User: The target is a DUF4160 domain-containing protein from Chlorobium: MPTIRELSNGFRFFFFSFDCNEPMHVHVSKGNNICKFWVEPLSLANNHGFASKELNTIYKIIRIESNIIKSYWYEHCGQ

The starting binder is a 78-residue minibinder: SESLDDLFMRIYFLLSKQLGEEAAEEFMSIFQAMSKKSSGDKAEIRRRFERLLAALEAGDREEARRLLEEMKREAEES

The predicted pose of the binder on its target:
Amino acid sequence: MPTIRELSNGFRFFFFSFDCNEPMHVHVSKGNNICKFWVEPLSLANNHGFASKELNTIYKIIRIESNIIKSYWYEHCGQ
Amino acid sequence: SESLDDLFMRIYFLLSKQLGEEAAEEFMSIFQAMSKKSSGDKAEIRRRFERLLAALEAGDREEARRLLEEMKREAEES
């Protein structure tokens, strides 16, 4: 089941149930834009619309919020 | 062919641009509900996503809204 959470600057973080067999990742949206990051190691997987500055901001947020994001992943995917 | 995840992200992006963030959020909620279905429904989900994507790529906002509403009703019935 996807989980949605808003963080700083209106970025929304969410997951899909279909993806639990993939490496840990998180989707991020704001406004018209959406991207996907692998969490461990932290890296950009896919981007639609975000500029480089925005991607750097998202990267930093995921890094800072890493424990919470991992907790949501494990709850969502049944650790 | 493109994964359901990648297809979702493209549709979300185009919905946000053409119909607004509320439509894109509605689509996310619909996909969330559909993801609870058995794995046997993935081909049908892909077909519906491909129709919606085609409407969005054509700029046919009326058809895109109609398809989104159709999926919403079906997700609520499940």

Where do they meet?

Model: Binder helix 1 lies across target strands bearing Phe14, His27, Ile34, Lys36, Asn46 and His48, with its start near the target's acidic Asp19 and Glu22. Helix 2 reaches target Arg12, Phe14, Phe16 and Phe18, and helix 3 also touches Phe18. All structures and binding changes here are computed predictions for each design, not measurements.

User: With the starting binder as the parent sequence, should K42W be avoided?

Model: Not necessarily; it's predicted to be neutral. Binder Lys42, in helix 3, rests against target Phe18, and tryptophan does the same, while binder Ser35 loses touch with that ring. The larger side chain finds no new partner, and the parent sequence stays.

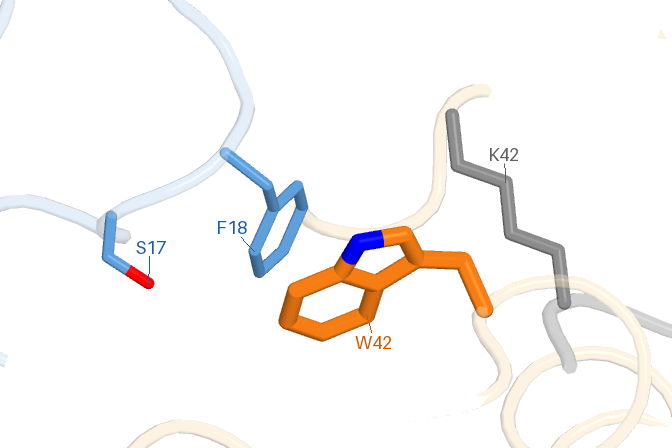
K42W beside target Ser17 and Phe18, with the old side chain gray, the new one orange and target residues blue. Dashes in these pictures mark polar contacts in a single prediction; the text goes by what most predictions agree on, which may be fewer bonds.

User: What is the net effect on binding when the parent sequence takes D5T?

Model: A predicted net gain. Binder Asp5, in helix 1, hydrogen-bonds to target His27 and forms a salt bridge with Lys36, but sits close to the negative Asp19 and Glu22. Threonine instead lies against target Phe16 and Asp19, hydrogen-bonding to the latter. Relief from repulsion, along with these contacts, probably outweighs the lost bonds. D5T joins the parent sequence.

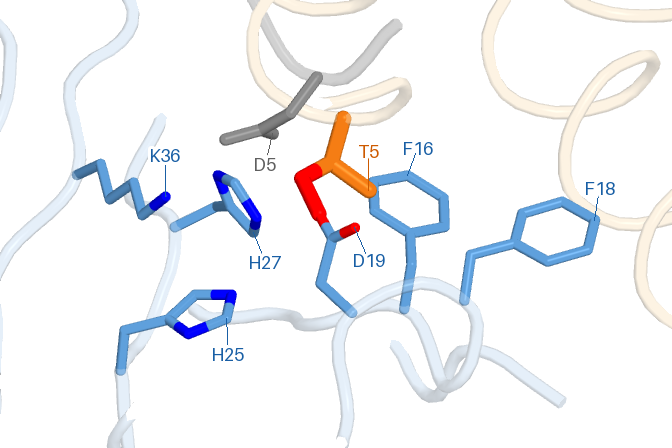
D5T among target Phe16, Asp19, His27 and Lys36.

User: Evaluate the effect of T5G/Y12I on affinity for the target.

Model: Predicted affinity decreases. Binder Gly5 bonds to target Asp19 through its backbone but has no side chain to cover Phe16. Further along helix 1, Ile12 gives up the tyrosine's contact with target Ile34, and binder Met9 shifts toward target Phe14 and Phe16. Either edit could be responsible, and neither is kept.

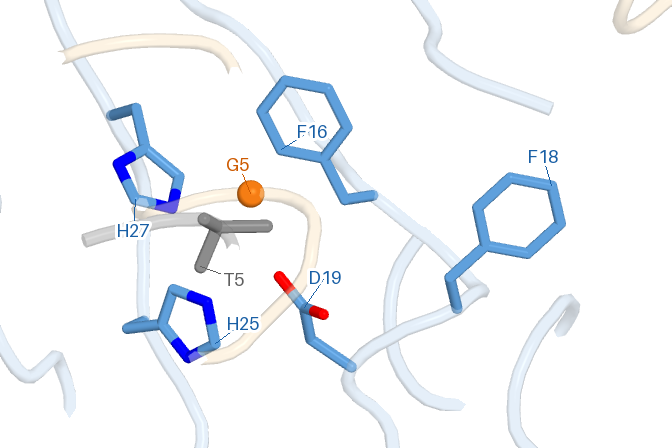
T5G near target Phe16, Phe18 and Asp19.

User: Should M28Q be avoided?

Model: Yes, modelled binding drops. Binder Met28, in helix 2, leans on target Phe14. Glutamine retains that contact, reaches target Phe16 and hydrogen-bonds to Arg12. The added contacts don't explain the loss, though a polar amide may suit this aromatic patch less well than methionine.

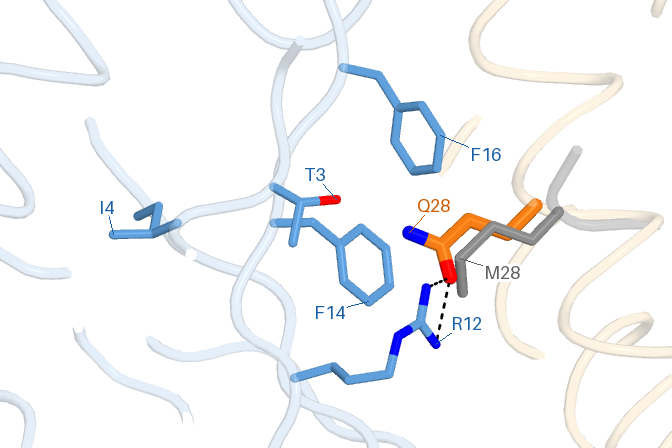
M28Q with target Arg12, Phe14 and Phe16.

User: What is the net effect of D6G/K17R?

Model: A large net loss in predicted binding. Binder Asp6 forms a salt bridge with target Lys36 and a hydrogen bond with Asn46, and glycine loses both. At the other end of helix 1, Arg17 only grazes target Asn32, where lysine sits snugly. The missing bonds and glycine's tendency to loosen helices are plausible causes, but the edits aren't tested separately.

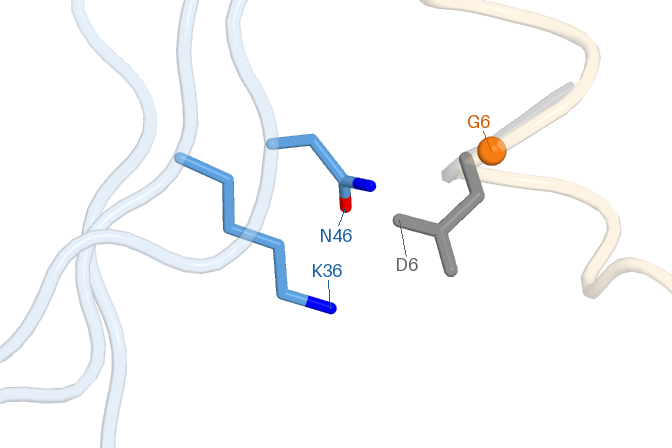
D6G opposite target Lys36 and Asn46.

User: Evaluate the effect of F13L/I45F on affinity.

Model: Computed affinity falls sharply. In the parent sequence, Phe13 of helix 1 covers target His48 and Gly49, while Ile45 of helix 3 meets target Phe18. The edited binder can't be placed reliably on the target, so there are no new contacts to interpret, and this design alone can't apportion the loss.

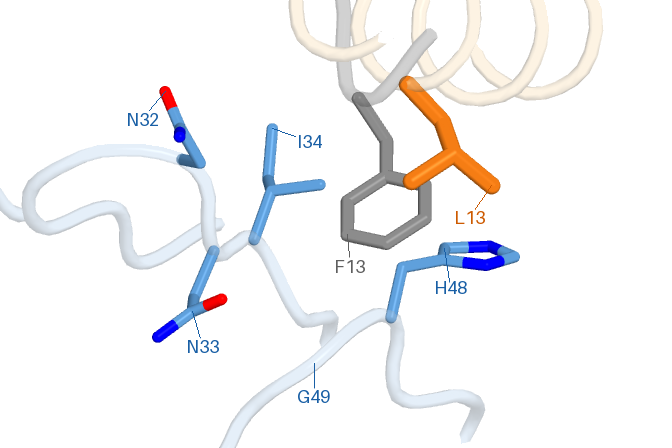
F13L with target Ile34, His48 and Gly49.

User: Should M28W be avoided?

Model: Yes, binding is predicted to drop. Tryptophan keeps the methionine's contact with target Phe14 and adds Met1 and Arg12, while binder Tyr12 gains a hydrogen bond to that arginine. As with glutamine, touching more of the target doesn't help. The position may prefer a side chain that is both nonpolar and flexible.

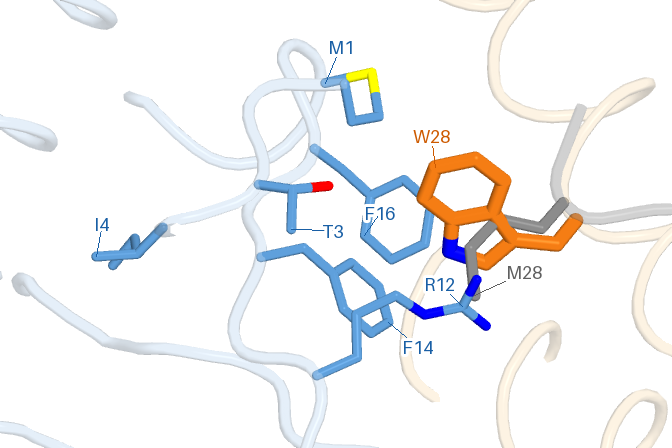
M28W among target Met1, Arg12 and Phe14.

User: What is the net effect when the parent sequence is altered by F31M?

Model: No net effect is predicted. Binder Phe31, in helix 2, nestles against target Phe16 and Phe18. Methionine touches both, and binder Met28 now also reaches target Phe16. One hydrophobic side chain seems to stand in for the other here, but the edit isn't adopted.

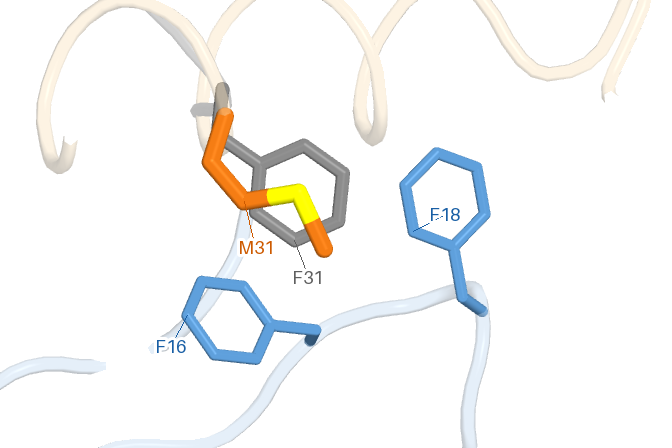
F31M against target Phe16 and Phe18.

User: Evaluate what Y12L/E21L does to affinity.

Model: Expected affinity decreases greatly. The parent sequence sets Tyr12 against target Ile34, and Glu21, in helix 2, against target Gly31 in a loop. With both changed to leucine, no dependable bound arrangement emerges, which leaves the cause unresolved.

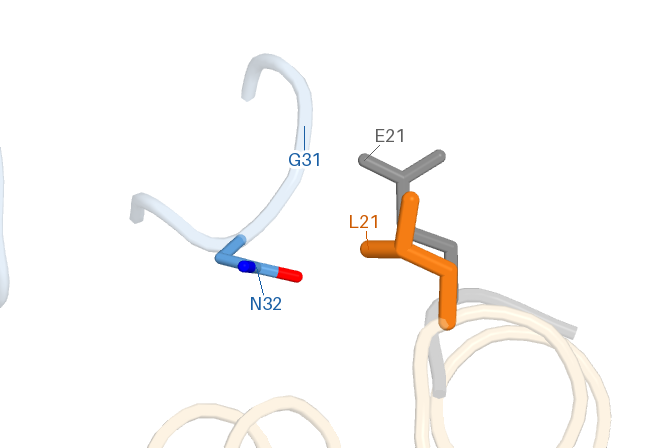
E21L near target Gly31 and Asn32.

User: Should R10Q/F13L be avoided?

Model: Yes, predicted binding drops steeply. Binder Arg10 and Phe13, a turn apart on helix 1, both touch target His48, and the placement of the edited binder is too uncertain to describe. F13L now appears in two large losses, which casts suspicion on it without isolating it.

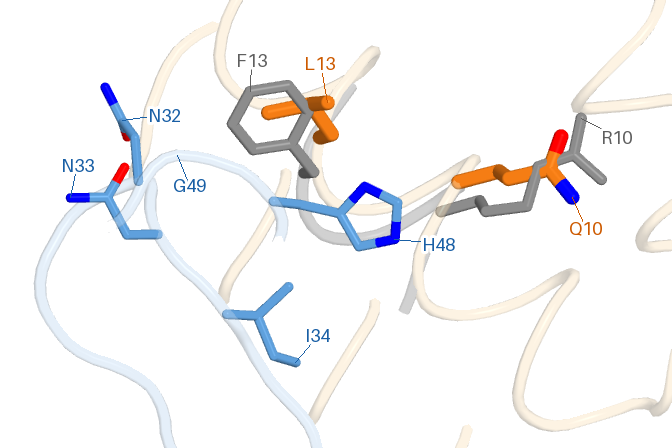
R10Q/F13L around target His48 and Gly49.

User: What is the net effect of M9E on binding?

Model: A net gain is predicted. Binder Met9, in helix 1, spreads over target His27, Ile34, Cys35, Lys36 and His48. Glutamate still lies against His27 and Ile34 and adds hydrogen bonds to target His27 and Asn46, while binder Phe8 regains contact with target Ile34. This fairly polar patch probably rewards a carboxylate that can accept hydrogen bonds. The parent sequence becomes D5T/M9E.

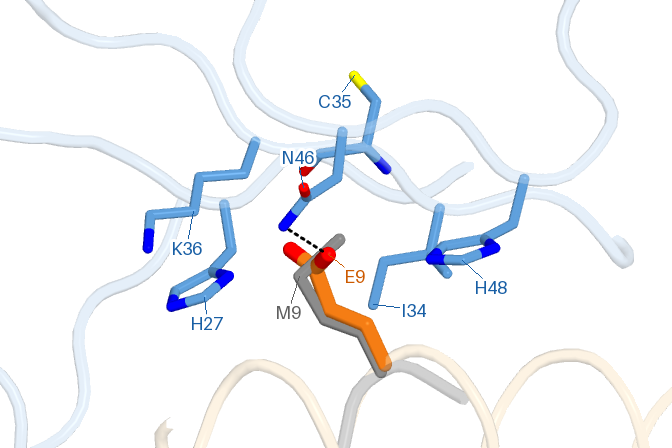
M9E among target His27, Ile34, Lys36, Asn46 and His48.

User: Evaluate the effect of F31M on affinity in this parent sequence.

Model: Modelled affinity decreases. Methionine again touches target Phe16 and Phe18, just as phenylalanine does, so the contacts offer no explanation. An edit that is neutral in one sequence can carry a cost in a close relative.

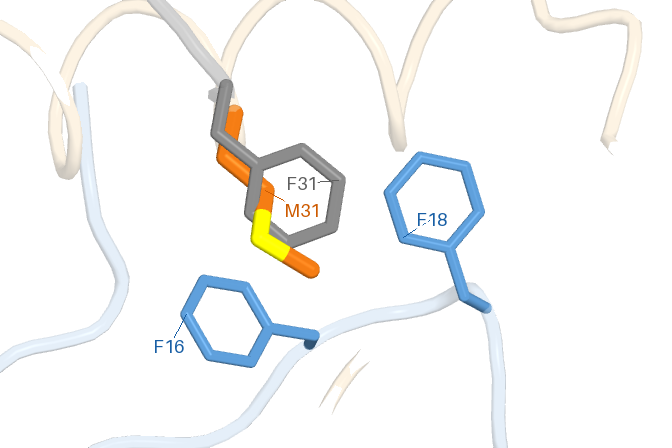
F31M beside target Phe16 and Phe18.

User: Should F31L be avoided?

Model: Yes, computed binding drops. Leucine reaches the same two target rings, but contacts change along helix 1. Binder Phe8 trades target Phe14 and Ile34 for Phe18, and binder Phe13 loses target Gly49. That rearrangement may cost more than binder Thr5 recovers through new hydrogen bonds to target Glu22 and Lys36.

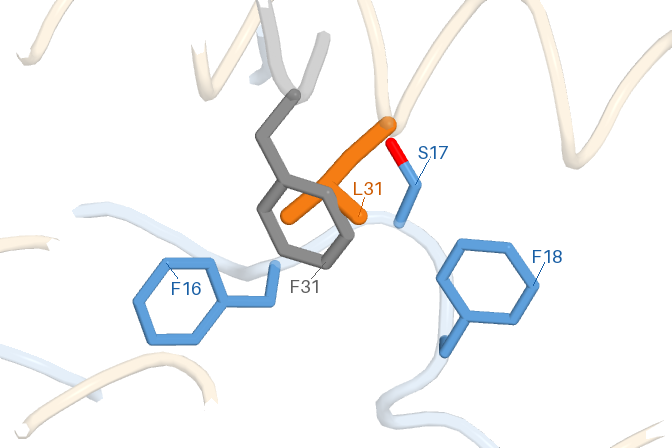
F31L with target Phe16, Ser17 and Phe18.

User: What is the net effect of altering the parent sequence with F31M/S35D?

Model: A net gain in predicted binding. Binder Met31 keeps the contacts with target Phe16 and Phe18. A turn along helix 2, Ser35 touches only target Phe18, whereas Asp35 fits against Phe16, Ser17 and Phe18, hydrogen-bonding to Ser17 and to the backbone of both Ser17 and Phe18.

Aspartate is well suited to the exposed backbone amides at the start of a helical turn like this one. Since F31M alone does worse in the same parent sequence, S35D appears to supply the gain, though it isn't tested alongside Phe31. Both edits are carried forward.

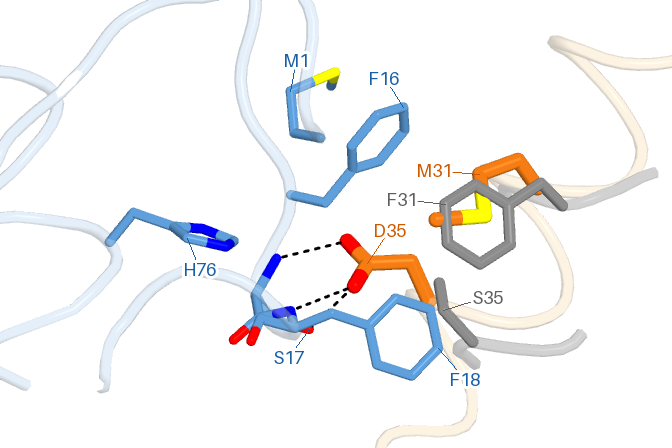
F31M/S35D with target Phe16, Ser17 and Phe18.

User: Evaluate the effect of F13L alone on affinity.

Model: Predicted affinity decreases sharply. Leucine still touches target His48 but loses the phenylalanine's contact with Gly49. Binder Thr5 also shifts its packing from target Phe16 and Asp19 to His25, His27 and Lys36. The broad ring may help seat all of helix 1, and its removal could account for both earlier losses involving F13L.

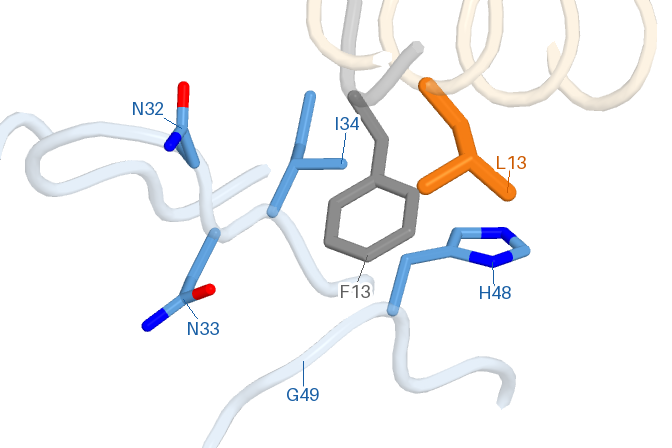
F13L facing target His48 and Gly49.

User: Should D35W be avoided?

Model: Yes, expected binding drops a long way. Tryptophan touches only target Phe18 and forfeits the aspartate's hydrogen bonds. Binder Thr5 also loses its bond to target Asp19, and binder Phe8 leaves target Phe14 and Ile34. Bulk seems a poor substitute for a compact carboxylate here.

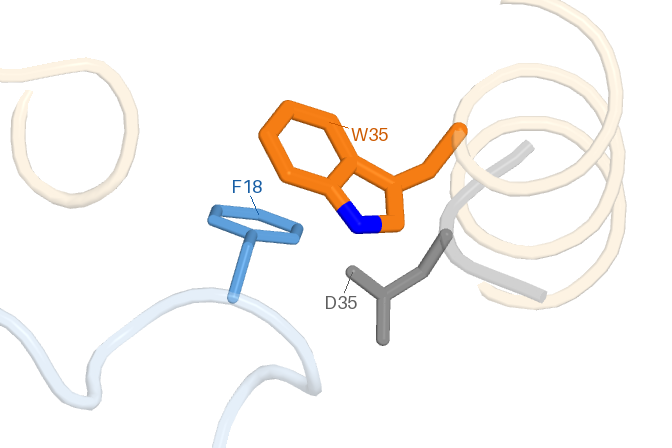
D35W beside target Phe18, with the old binder overlaid on the new pose.

User: What is the net effect of Y12T/E25D?

Model: A predicted net loss. Binder Tyr12 hydrogen-bonds to target Arg12 and rests on Ile34, while threonine merely brushes Ile34. In helix 2, Glu25 forms a salt bridge with target Arg12, which aspartate doesn't maintain. Both replacements are probably too short, but their shares of the loss are unknown.

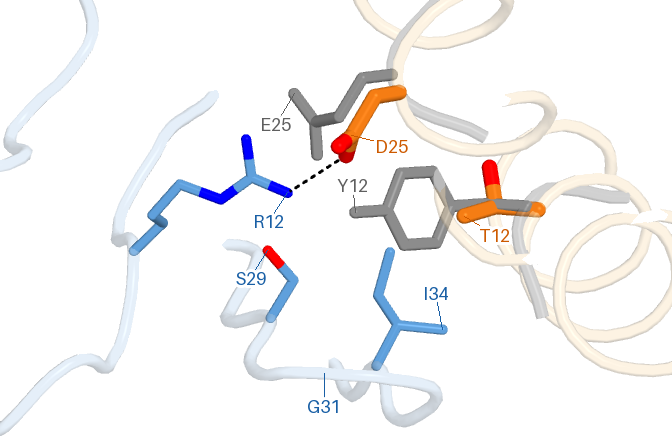
Y12T/E25D near target Arg12 and Ile34.

User: Evaluate the effect of Y12F on affinity.

Model: There is no discernible effect on predicted affinity. Phenylalanine loses the hydrogen bond to target Arg12, but stays on Ile34 and also meets Ser29. This suggests that the tyrosine's hydroxyl is dispensable when the ring remains. The parent sequence keeps Tyr12.

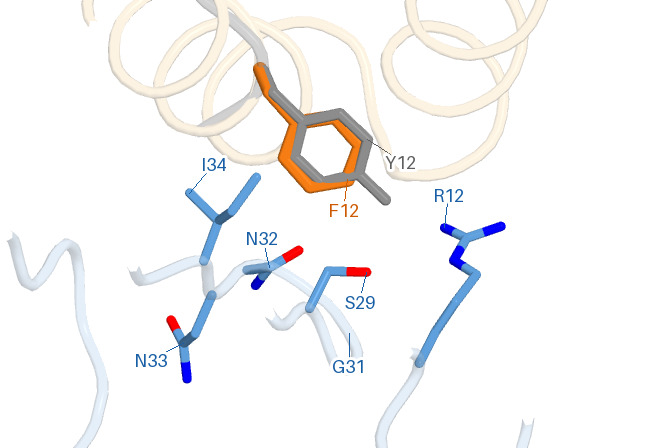
Y12F among target Arg12, Ser29 and Ile34.

User: Should S3I be avoided?

Model: Not necessarily; it's modelled as neutral. Binder Ser3, in the loop before helix 1, hydrogen-bonds to target Glu22, and isoleucine simply rests against that residue. The exchange seems roughly even, and it isn't adopted.

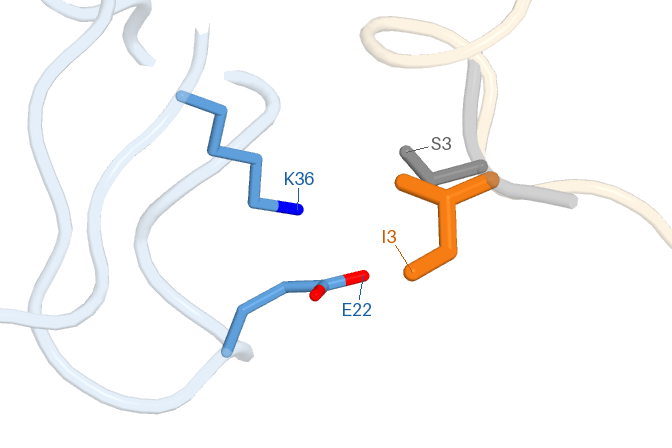
S3I near target Glu22 and Lys36.

User: Which design is best overall?

Model: D5T/M9E/F31M/S35D, which is predicted to bind far better than the starting binder and has a confidently modelled interface. Its sequence is: SESLTDLFERIYFLLSKQLGEEAAEEFMSIMQAMDKKSSGDKAEIRRRFERLLAALEAGDREEARRLLEEMKREAEES

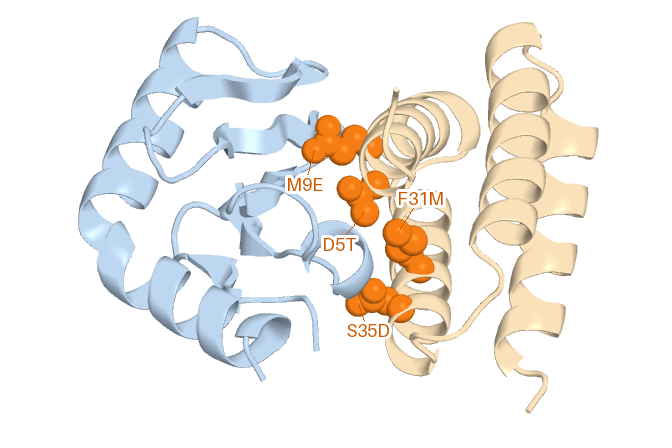
The whole final complex, with the target pale blue, the binder pale orange and the D5T/M9E/F31M/S35D side chains as orange spheres.

User: What does this target want from a binder?

Model: The predictions favor well-placed polar groups around a hydrophobic center. On the binder, that means a neutral threonine at position 5 beside target Asp19, glutamate at 9 bonding to target His27 and Asn46, and aspartate at 35 engaging the backbone of target Ser17 and Phe18. They also favor Phe13 over target His48 and Gly49, Met28 on target Phe14, and probably an aromatic ring at 12 against target Ile34.

Binder Phe8 and residue 31 cover the target's aromatic patch. Phe8 is never varied, and neither methionine nor leucine alone improves on phenylalanine at 31. The salt bridges from binder Asp6 to target Lys36 and from binder Glu25 to target Arg12 look worth keeping, though the evidence comes from paired edits. Binder positions 3 and 42 tolerate the replacements tried.

The predictions disfavor aspartate at binder position 5, leucine at 13 or 31, glutamine or tryptophan at 28, and tryptophan at 35. Matching the local chemistry appears to count for more than adding bulk or extra contacts.